Redesigning a minibinder for a Zn-ribbon OB-fold protein

The target is a Zn-ribbon domain-containing OB-fold protein from Nitrospirota, or possibly one domain of it.

Target sequence: MARKKKEPRPDVVPFEIPDRIEMNYRYSYGGISPFFRAIKEEANLLGSRCARCKKTYLPPRINCSQCYRPTKWVPLGNEGTVITCTTVYYATSRFFSKTPFVCAYIRVDGADTLLLQNIILDDVTQARPGIRVRALFRPERKGEMADFYFVPV

Starting binder sequence: GEEVNIEIKVEPDGDNVKLIIRVEDDEDVVEAHTSGDLRLIARLALEVLKRFIPHEEVIEKIRKILNFLVQNYRGEDITIKAPLEVDDDDH

Folding the sequences together gives this model.
């Protein structure tokens, strides 16, 4: 490895989805603050819909990606289906910790796009495409993607 | 430089595909097990591995291998091993 040391990573990788969260925050910053506010204040998933193209986005978009017209906010439920998932095993140094975790592309009911989020399971071997999941929100929320995760229904 | 070992396996998994990506150097190992449609799981696996692998040249090598697999995979067991030397702080 390069001289830059990797810090030991905790098993709580859900707090670090930088590309998705950071990209959405920067492109839609201010404009999608209702989405993050709904997470923080209501423990709720807020999507956006283009009625012309009949496409519902989660994560939301201010403007439709096809026709570019403004979208309208739409509350969504908290259940969805895993479309694909990855189980990650990470080990550092001689004192190896093998606490695997699962990340997934989830289609929340009512959405036409995929949401990347962690799934917490007692048995990670049960994570597979097609399983049903529901969102659980942390009691103390900051208005960010780390405020919630999914579990099997 | 330091050597990073990349190993990528693809195998059938019922109607899906299982993709296993292992990246290892002297200190750390990351191994991602992803199942589903190959195009989608290649994207998911790569997006997740970027969180653990600071070297862009390693990520780019994995991307090229995954692009090759997405275009050419036909349902067989494949193992690709790709050692790569990366720069360290003492250029």

Nothing here is measured: all structures and binding effects are computational predictions.

In our computational screen, the binder variant Glu31→Tyr + Leu44→Phe + Asp88→Val is predicted to weaken binding greatly. It yields no reliable bound structure, so only the old contacts offer clues. Glu31 pairs its backbone with target Tyr89, Asp88 has no consistent partner, and Leu44, on the binder's first helix, rests against target Thr84, Cys85, Thr86 and Tyr105. A rigid ring may not fit there, though any of the replacements could be responsible. The starting design remains the parent sequence, the best so far and the basis for the next variant.

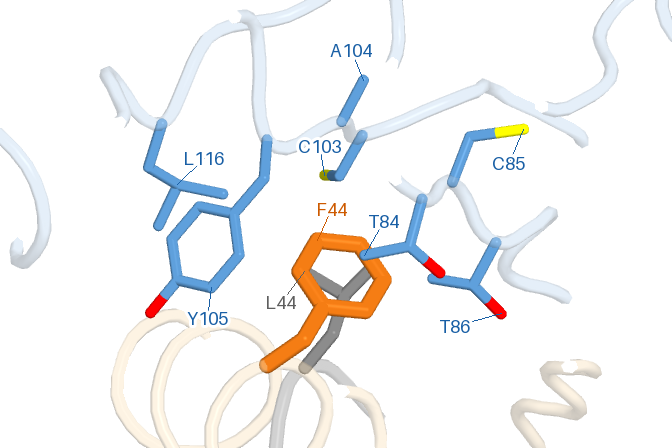
Leu44→Phe near target Thr84, Cys85, Thr86 and Tyr105, with the old side chain gray, the new one orange and target residues blue. Throughout, dashed lines are the polar contacts of just the one model drawn; only those that persist from model to model count as bonds in the text.

Introduced into this binder, Glu31→Arg is a neutral change for predicted binding. Position 31 lies in the binder's third strand, and arginine keeps the backbone hydrogen bond to target Tyr89 while adding side-chain contact with it. Reversing the charge makes little difference, which suggests that the backbone does the work here. The parent sequence stays.

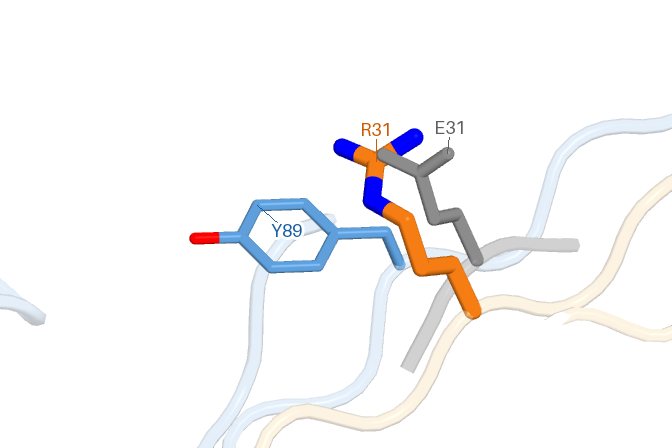
Glu31→Arg beside target Tyr89.

Ile41→Tyr + Leu44→Met + Ile53→Val, compared with the parent sequence, is predicted to reduce affinity sharply. No dependable complex emerges. In the parent, helix residue Ile41 only grazes target Thr84, and loop residue Ile53 has no lasting target contact. Enlarging position 41 while altering the well-seated Leu44 may disturb how the helix lies, and the variant is dropped.

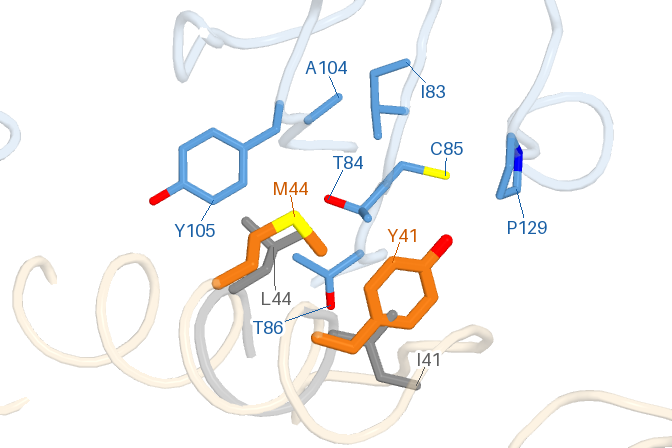
Leu44→Met and Ile41→Tyr near target Thr84, Cys85, Thr86 and Tyr105.

The likely effect of Glu31→Lys + Arg43→Lys + Glu47→Ala is that binding gets weaker. Lys31 behaves much as arginine did against target Tyr89. On the helix, Lys43 gains firmer contact with target Tyr105, while Ala47 loses glutamate's faint touch on that ring. Binder Val29 also stops resting against target Ala91. These small shifts give no clear explanation, and the parent sequence is retained.

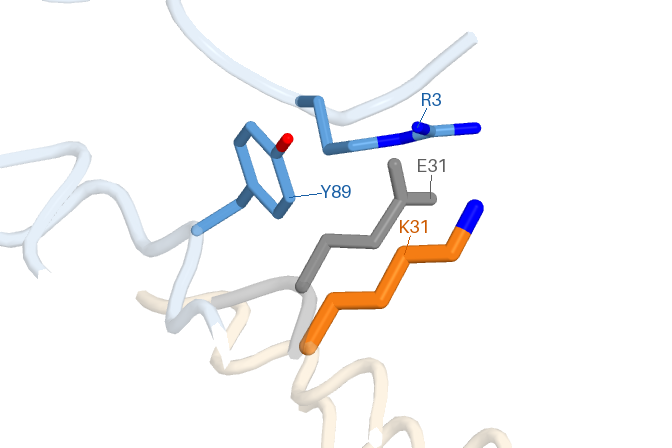
Glu31→Lys with target Arg3 and Tyr89.

Basically, Ser35→Tyr pushes predicted binding upward. Serine, in the third strand, offers a backbone hydrogen bond to target Thr84. Tyrosine instead pairs its backbone with target Cys85, lies against Cys85, Arg128 and Pro129, and hydrogen-bonds to Arg128. A flat ring suits the nonpolar surfaces of proline and the arginine stem, which serine is too short to cover. Because this replacement comes alone, the gain can be credited to it, and the variant becomes the parent sequence.

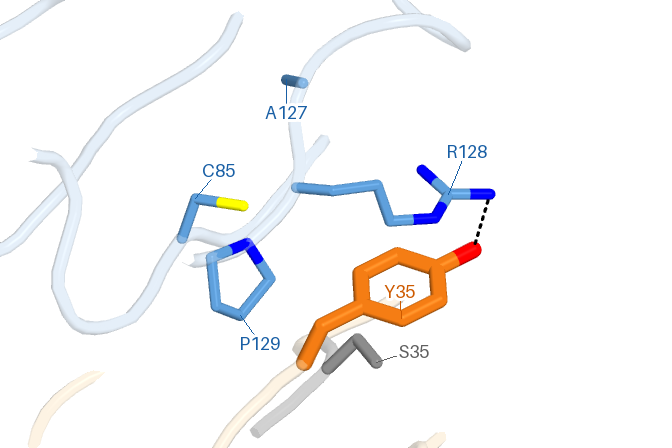
Ser35→Tyr beside target Cys85, Arg128 and Pro129.

It would seem from the model that Asp28→Glu + Tyr35→Gln + Phe52→Tyr leaves affinity lower. In the parent, Asp28 of the third strand hydrogen-bonds to target Thr92 and forms a salt bridge with Arg94, and the longer glutamate keeps neither. Gln35 reaches the backbone of target Ala127 but gives up Arg128. On the helix, Tyr52 keeps target Phe101 while trading Val88 and Phe95 for Tyr90. Each site loses something, so the cost cannot be assigned to one, and none of the replacements is kept.

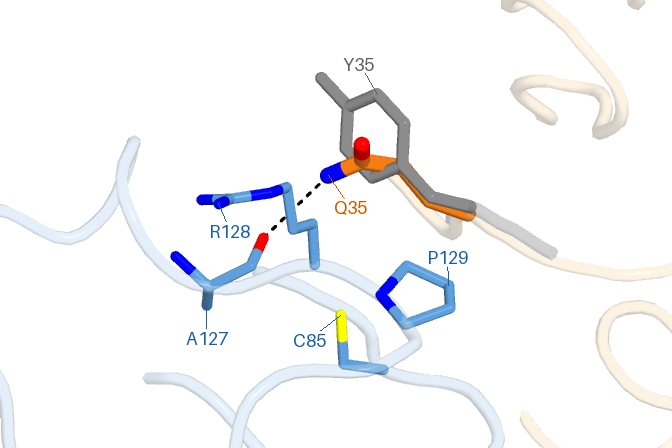
Tyr35→Gln near target Ala127, Arg128 and Pro129.

Our screen predicts that Tyr35→Asp + Leu44→Met + Arg51→Phe weakens binding severely. Asp35 retains backbone pairing and contact with target Pro129 but loses Arg128, despite their opposite charges. Phe51, on the helix, merely brushes target Phe15. Met44 actually extends leucine's reach to target Cys103, Ala104 and Leu116, a reminder that a wider footprint does not guarantee a better design. Losing the ring at 35 is one plausible cause, and the parent sequence stands.

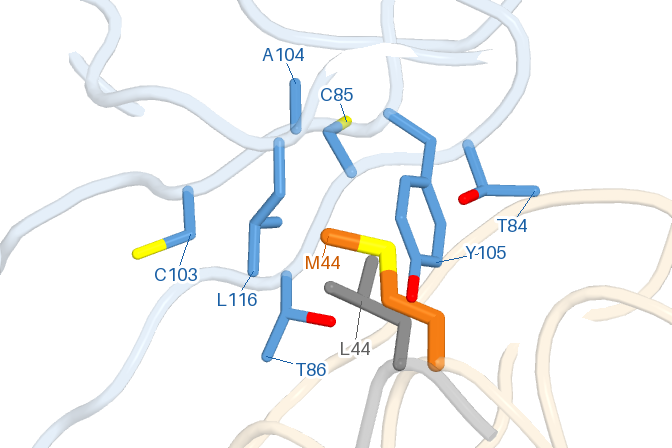
Leu44→Met among target Thr84, Thr86, Cys103, Tyr105 and Leu116.

Introduced together, Asp28→Lys + Ala32→Leu + Leu40→Tyr are a predicted improvement for binding. Lys28 gives up the salt bridge to target Arg94 and lies along Tyr90 and Thr92. In the same strand, Leu32 settles against target Val88, a nonpolar partner that alanine hardly reaches. On the helix, Tyr40 keeps target Thr84 and Leu114, adds Ile83 and leaves Tyr105, which binder Arg43 now contacts. Better nonpolar coverage may explain the gain, but the whole binder also shifts, so the credit is shared. All three enter the parent sequence.

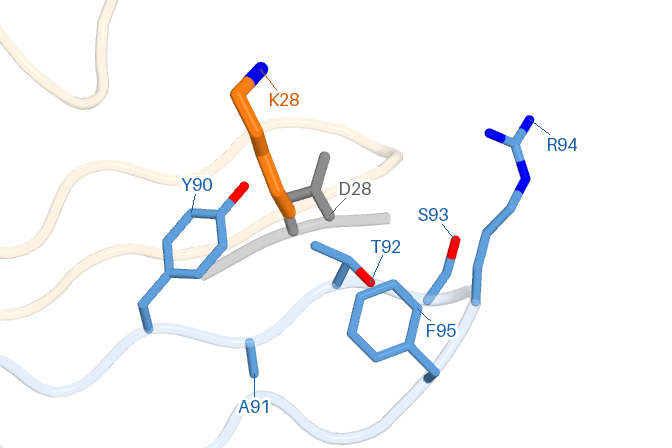
Asp28→Lys near target Tyr90, Thr92 and Arg94.

Relative to this new parent, Val30→Asn + Tyr35→Met + Val48→Met is predicted to reduce affinity substantially. Asn30, in the third strand, abandons target Tyr90 for Ala91 and the backbone of Thr92. Nearby, binder Glu31 gains backbone pairing with target Tyr90 and binder Glu27 loses its bonds to target Ser93, suggesting that the strand has slipped. Met35 still touches target Arg128 and Pro129 but loses the hydrogen bond to Arg128. Met48 adds helix contact with target Thr86, Phe101 and Cys103, yet the variant is discarded.

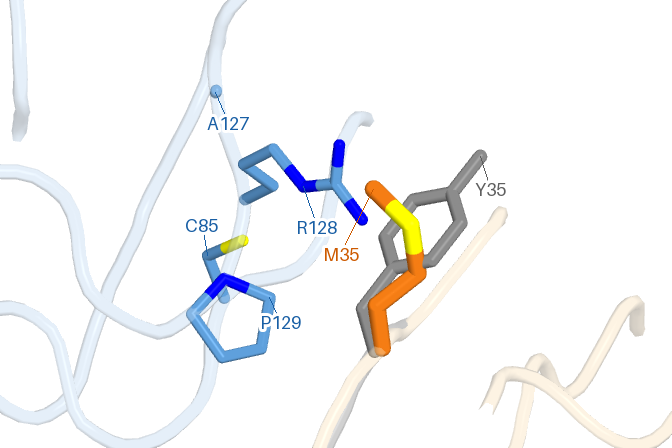
Tyr35→Met beside target Arg128 and Pro129.

The expected effect of Asp37→Pro + Ile41→Ala + Arg51→Gly is that binding gets stronger. The contacts explain little of this. Pro37, in a loop, only skims target Ile83, Ala41 remains marginal at target Thr84, and Gly51 loses a faint contact with target Met23. Binder Leu44 gains target Ala104, while binder Tyr35 loses its hydrogen bond to target Arg128. Proline may stiffen the loop, or smaller side chains may let the helix settle. The set is carried forward as the parent sequence.

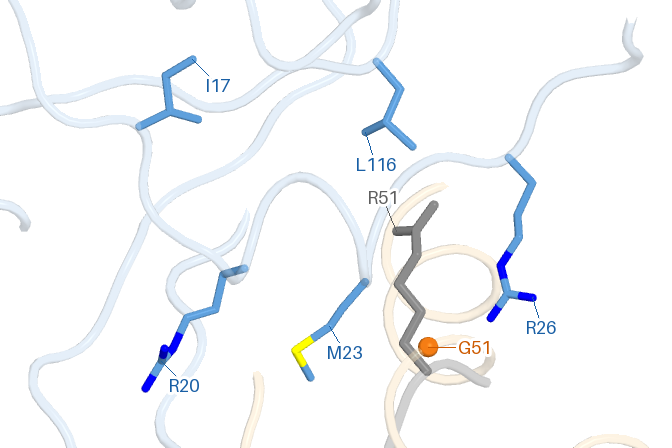
Arg51→Gly with target Ile17, Arg20, Met23 and Leu116.

In essence, Val30→Ala + Gly36→Leu + Glu47→Ala pushes predicted binding far downward. The model finds no trustworthy way to seat this variant. Alanine shortens a side chain that rests on target Tyr90, while leucine adds bulk where Gly36, in the third strand, passes near target Ile83, Thr84 and Pro129. Either could be costly, and the loss of Glu47 may contribute too. The parent sequence is unchanged.

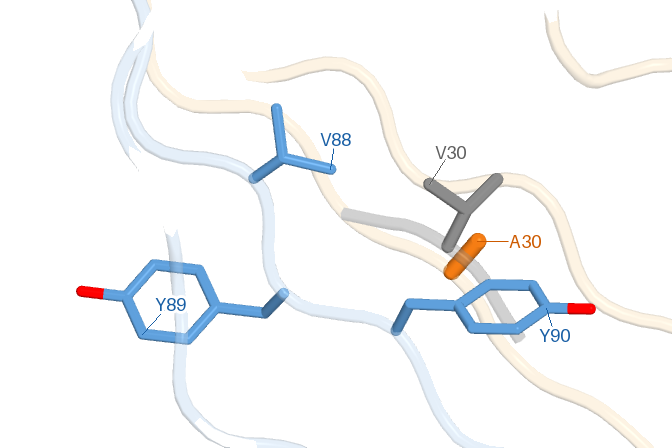
Val30→Ala near target Val88, Tyr89 and Tyr90, with the variant laid onto the parent's pose.

Pro12→Asn + Lys28→Glu + Tyr35→Asp would seem to leave predicted affinity lower. Position 12, in the first strand, has no regular target contact with either residue. Glu28 hydrogen-bonds to target Tyr90 but leaves Thr92. Asp35 again loses target Arg128, along with the backbone bond to Thr84, and binder His33 loses its backbone bond to target Thr86. Looser pairing at this end of the strand is a reasonable explanation, and the variant is set aside.

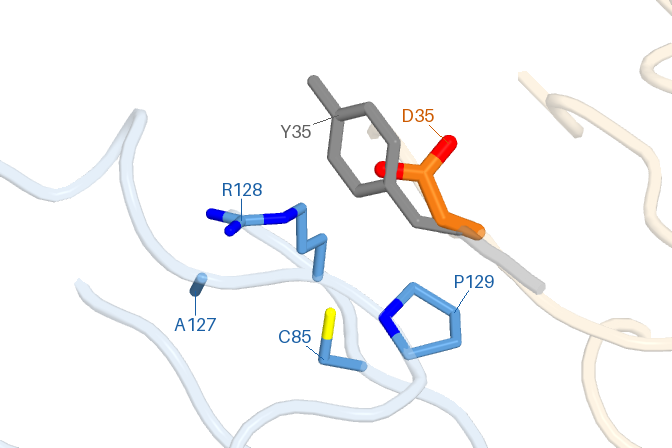
Tyr35→Asp beside target Cys85, Arg128 and Pro129.

In our screen, Val30→Ile + Leu32→Gln + Ala41→Lys is predicted to weaken binding markedly. Ile30 moves from target Tyr90 to Val88, while Gln32 exchanges leucine's contact with Val88 for a hydrogen bond to target Thr86. Lys41 still scarcely meets target Thr84, and binder Leu44 loses target Ala104. A polar amide may be a poor substitute for leucine here, or lysine may hinder the helix. The parent sequence is kept.

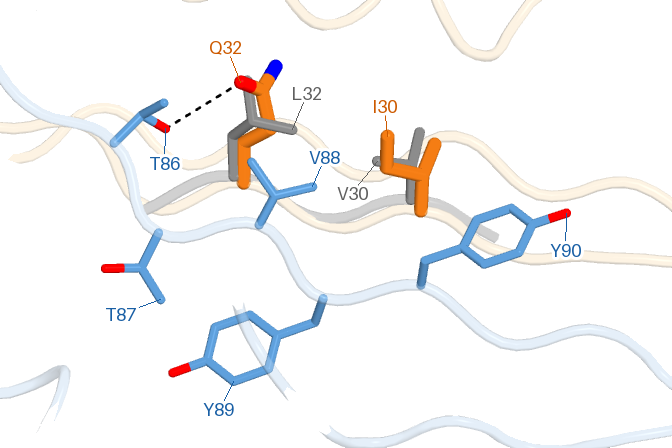
Leu32→Gln and Val30→Ile near target Thr86, Val88 and Tyr90.

Placed in this binder, Leu32→Val + Tyr35→Phe + Val48→Leu is a predicted setback for binding. Val32 touches target Thr86 as well as Val88, and Leu48 spreads from target Cys103 to both of those residues. Phe35 keeps target Arg128 and Pro129, but its backbone bond to target Thr84 disappears, as does that of binder His33 to target Thr86. Even conservative nonpolar replacements can apparently unsettle the strand pairing, and these are not adopted.

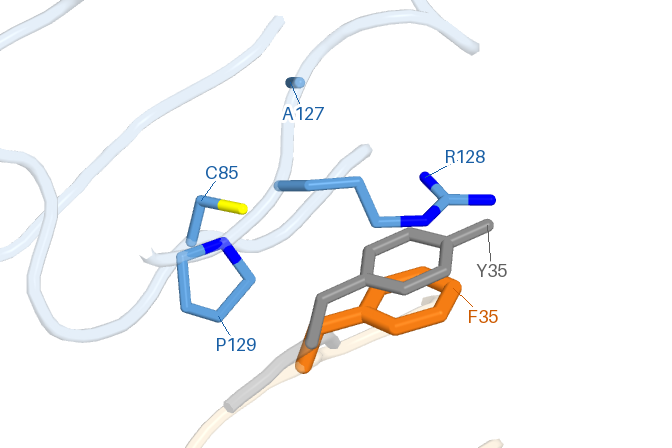
Tyr35→Phe beside target Cys85, Arg128 and Pro129.

Lys28→Ala, compared with the parent sequence, is predicted to preserve affinity. Alanine keeps contact with target Thr92 and loses Tyr90, while binder Glu27 gains a backbone hydrogen bond to Thr92. Lysine's length and charge therefore look dispensable, hinting that the earlier gain came from its companions or from removing aspartate. With no advantage to alanine, Lys28 stays.

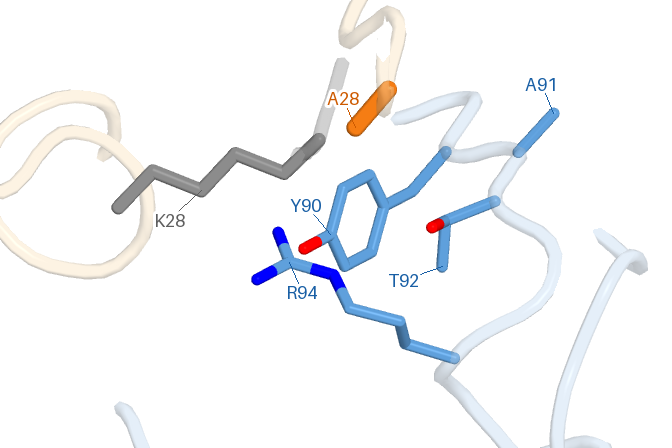
Lys28→Ala near target Tyr90 and Thr92.

The likely effect of Asn16→Glu is that binding gets neither stronger nor weaker. Both residues, in the binder's second strand, make only glancing contact with target Pro129. Binder Tyr35 regains side-chain contact with target Cys85, to no evident benefit. Position 16 seems peripheral, and the parent sequence stays as it is.

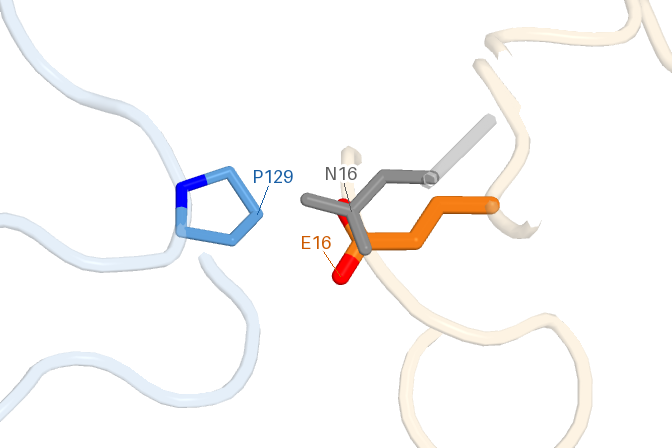
Asn16→Glu near target Pro129.

Basically, Thr34→Ser + Tyr35→Met + Lys50→Asn sends predicted binding steeply downward. Ser34 preserves the hydrogen bond to target Thr86 but, lacking threonine's methyl group, no longer nestles against it. Met35 keeps target Arg128 and Pro129 yet loses the backbone bond to Thr84, and binder His33 loses its bond to target Thr86. Helix position 50 has no consistent partner either way, so the strand replacements are the likelier causes. The variant is dropped.

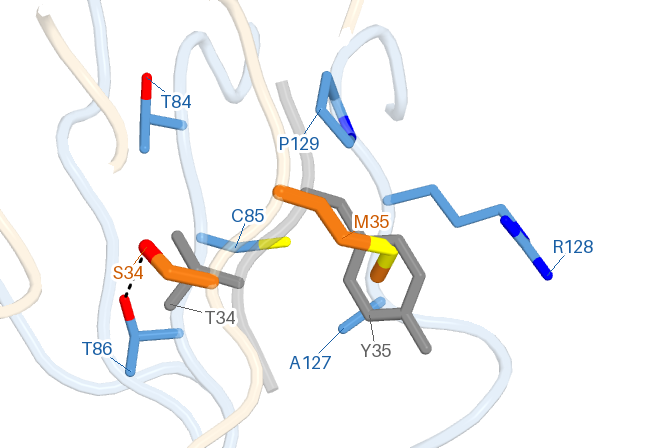
Tyr35→Met and Thr34→Ser near target Thr86, Arg128 and Pro129.

It would seem that Val30→Ile + His33→Asn + Tyr35→Phe leaves predicted affinity about where it was. Ile30 now touches both target Val88 and Tyr90. Asn33 loses contact with target Tyr89 but keeps the backbone bonds to Thr86 and Thr87, and Phe35 keeps all of tyrosine's contacts. Unless opposing effects cancel, the hydroxyl at 35 is optional, and the earlier losses involving Ile30 or Phe35 depend on their companions. The parent sequence is retained.

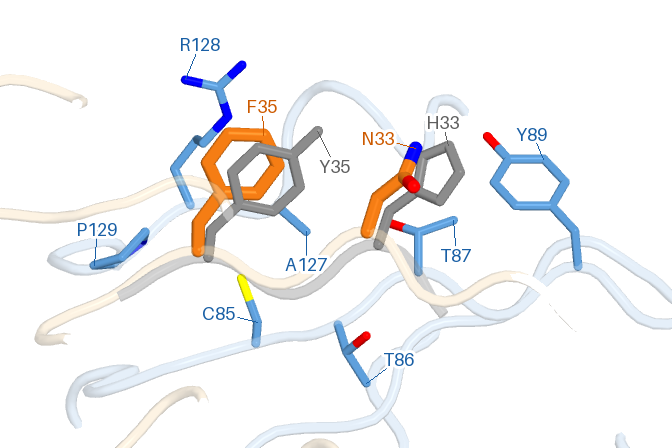
Tyr35→Phe and His33→Asn near target Thr87, Tyr89, Arg128 and Pro129.

The best design overall carries Asp28→Lys + Ala32→Leu + Ser35→Tyr + Asp37→Pro + Leu40→Tyr + Ile41→Ala + Arg51→Gly. It is predicted to bind far better than the starting design, with a confidently modelled interface.

Final binder sequence: GEEVNIEIKVEPDGDNVKLIIRVEDDEKVVELHTYGPLRYAARLALEVLKGFIPHEEVIEKIRKILNFLVQNYRGEDITIKAPLEVDDDDH

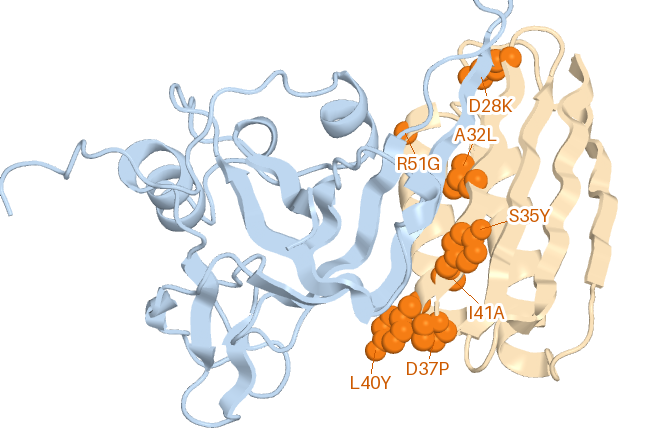
The final complex, with the target pale blue, the binder pale orange and side chains that differ from the start as orange spheres.

The predictions favor a binder whose residues 27 to 35 run along target Thr84 to Ser93, held by backbone hydrogen bonds. Along that stretch they favor an aromatic ring at 35 against target Arg128 and Pro129, the only gain traced to a single replacement. They also favor retaining threonine at 34 for target Thr86, leucine at 32 for target Val88, and a branched nonpolar residue at 30 for target Tyr90. Binder positions 16, 28 and 31 tolerate some change in charge.

The helix supplies the rest of the modelled interface, with Tyr40 over target Ile83, Thr84 and Leu114, Arg43 against target Tyr105, Leu44 on target Thr84 to Thr86, Ala104 and Tyr105, Val48 at target Cys103, and Phe52 against target Val88, Tyr90 and Phe101. Small residues at 41 and 51 and proline at 37 are favored as a set. The predictions discourage nonaromatic residues at 35, polar ones at 30 or 32, replacing Leu44, and added bulk at 36, 41 or 48, although each of these warnings rests mainly on combined replacements. Extra side-chain contact does not appear to make up for disturbed backbone pairing.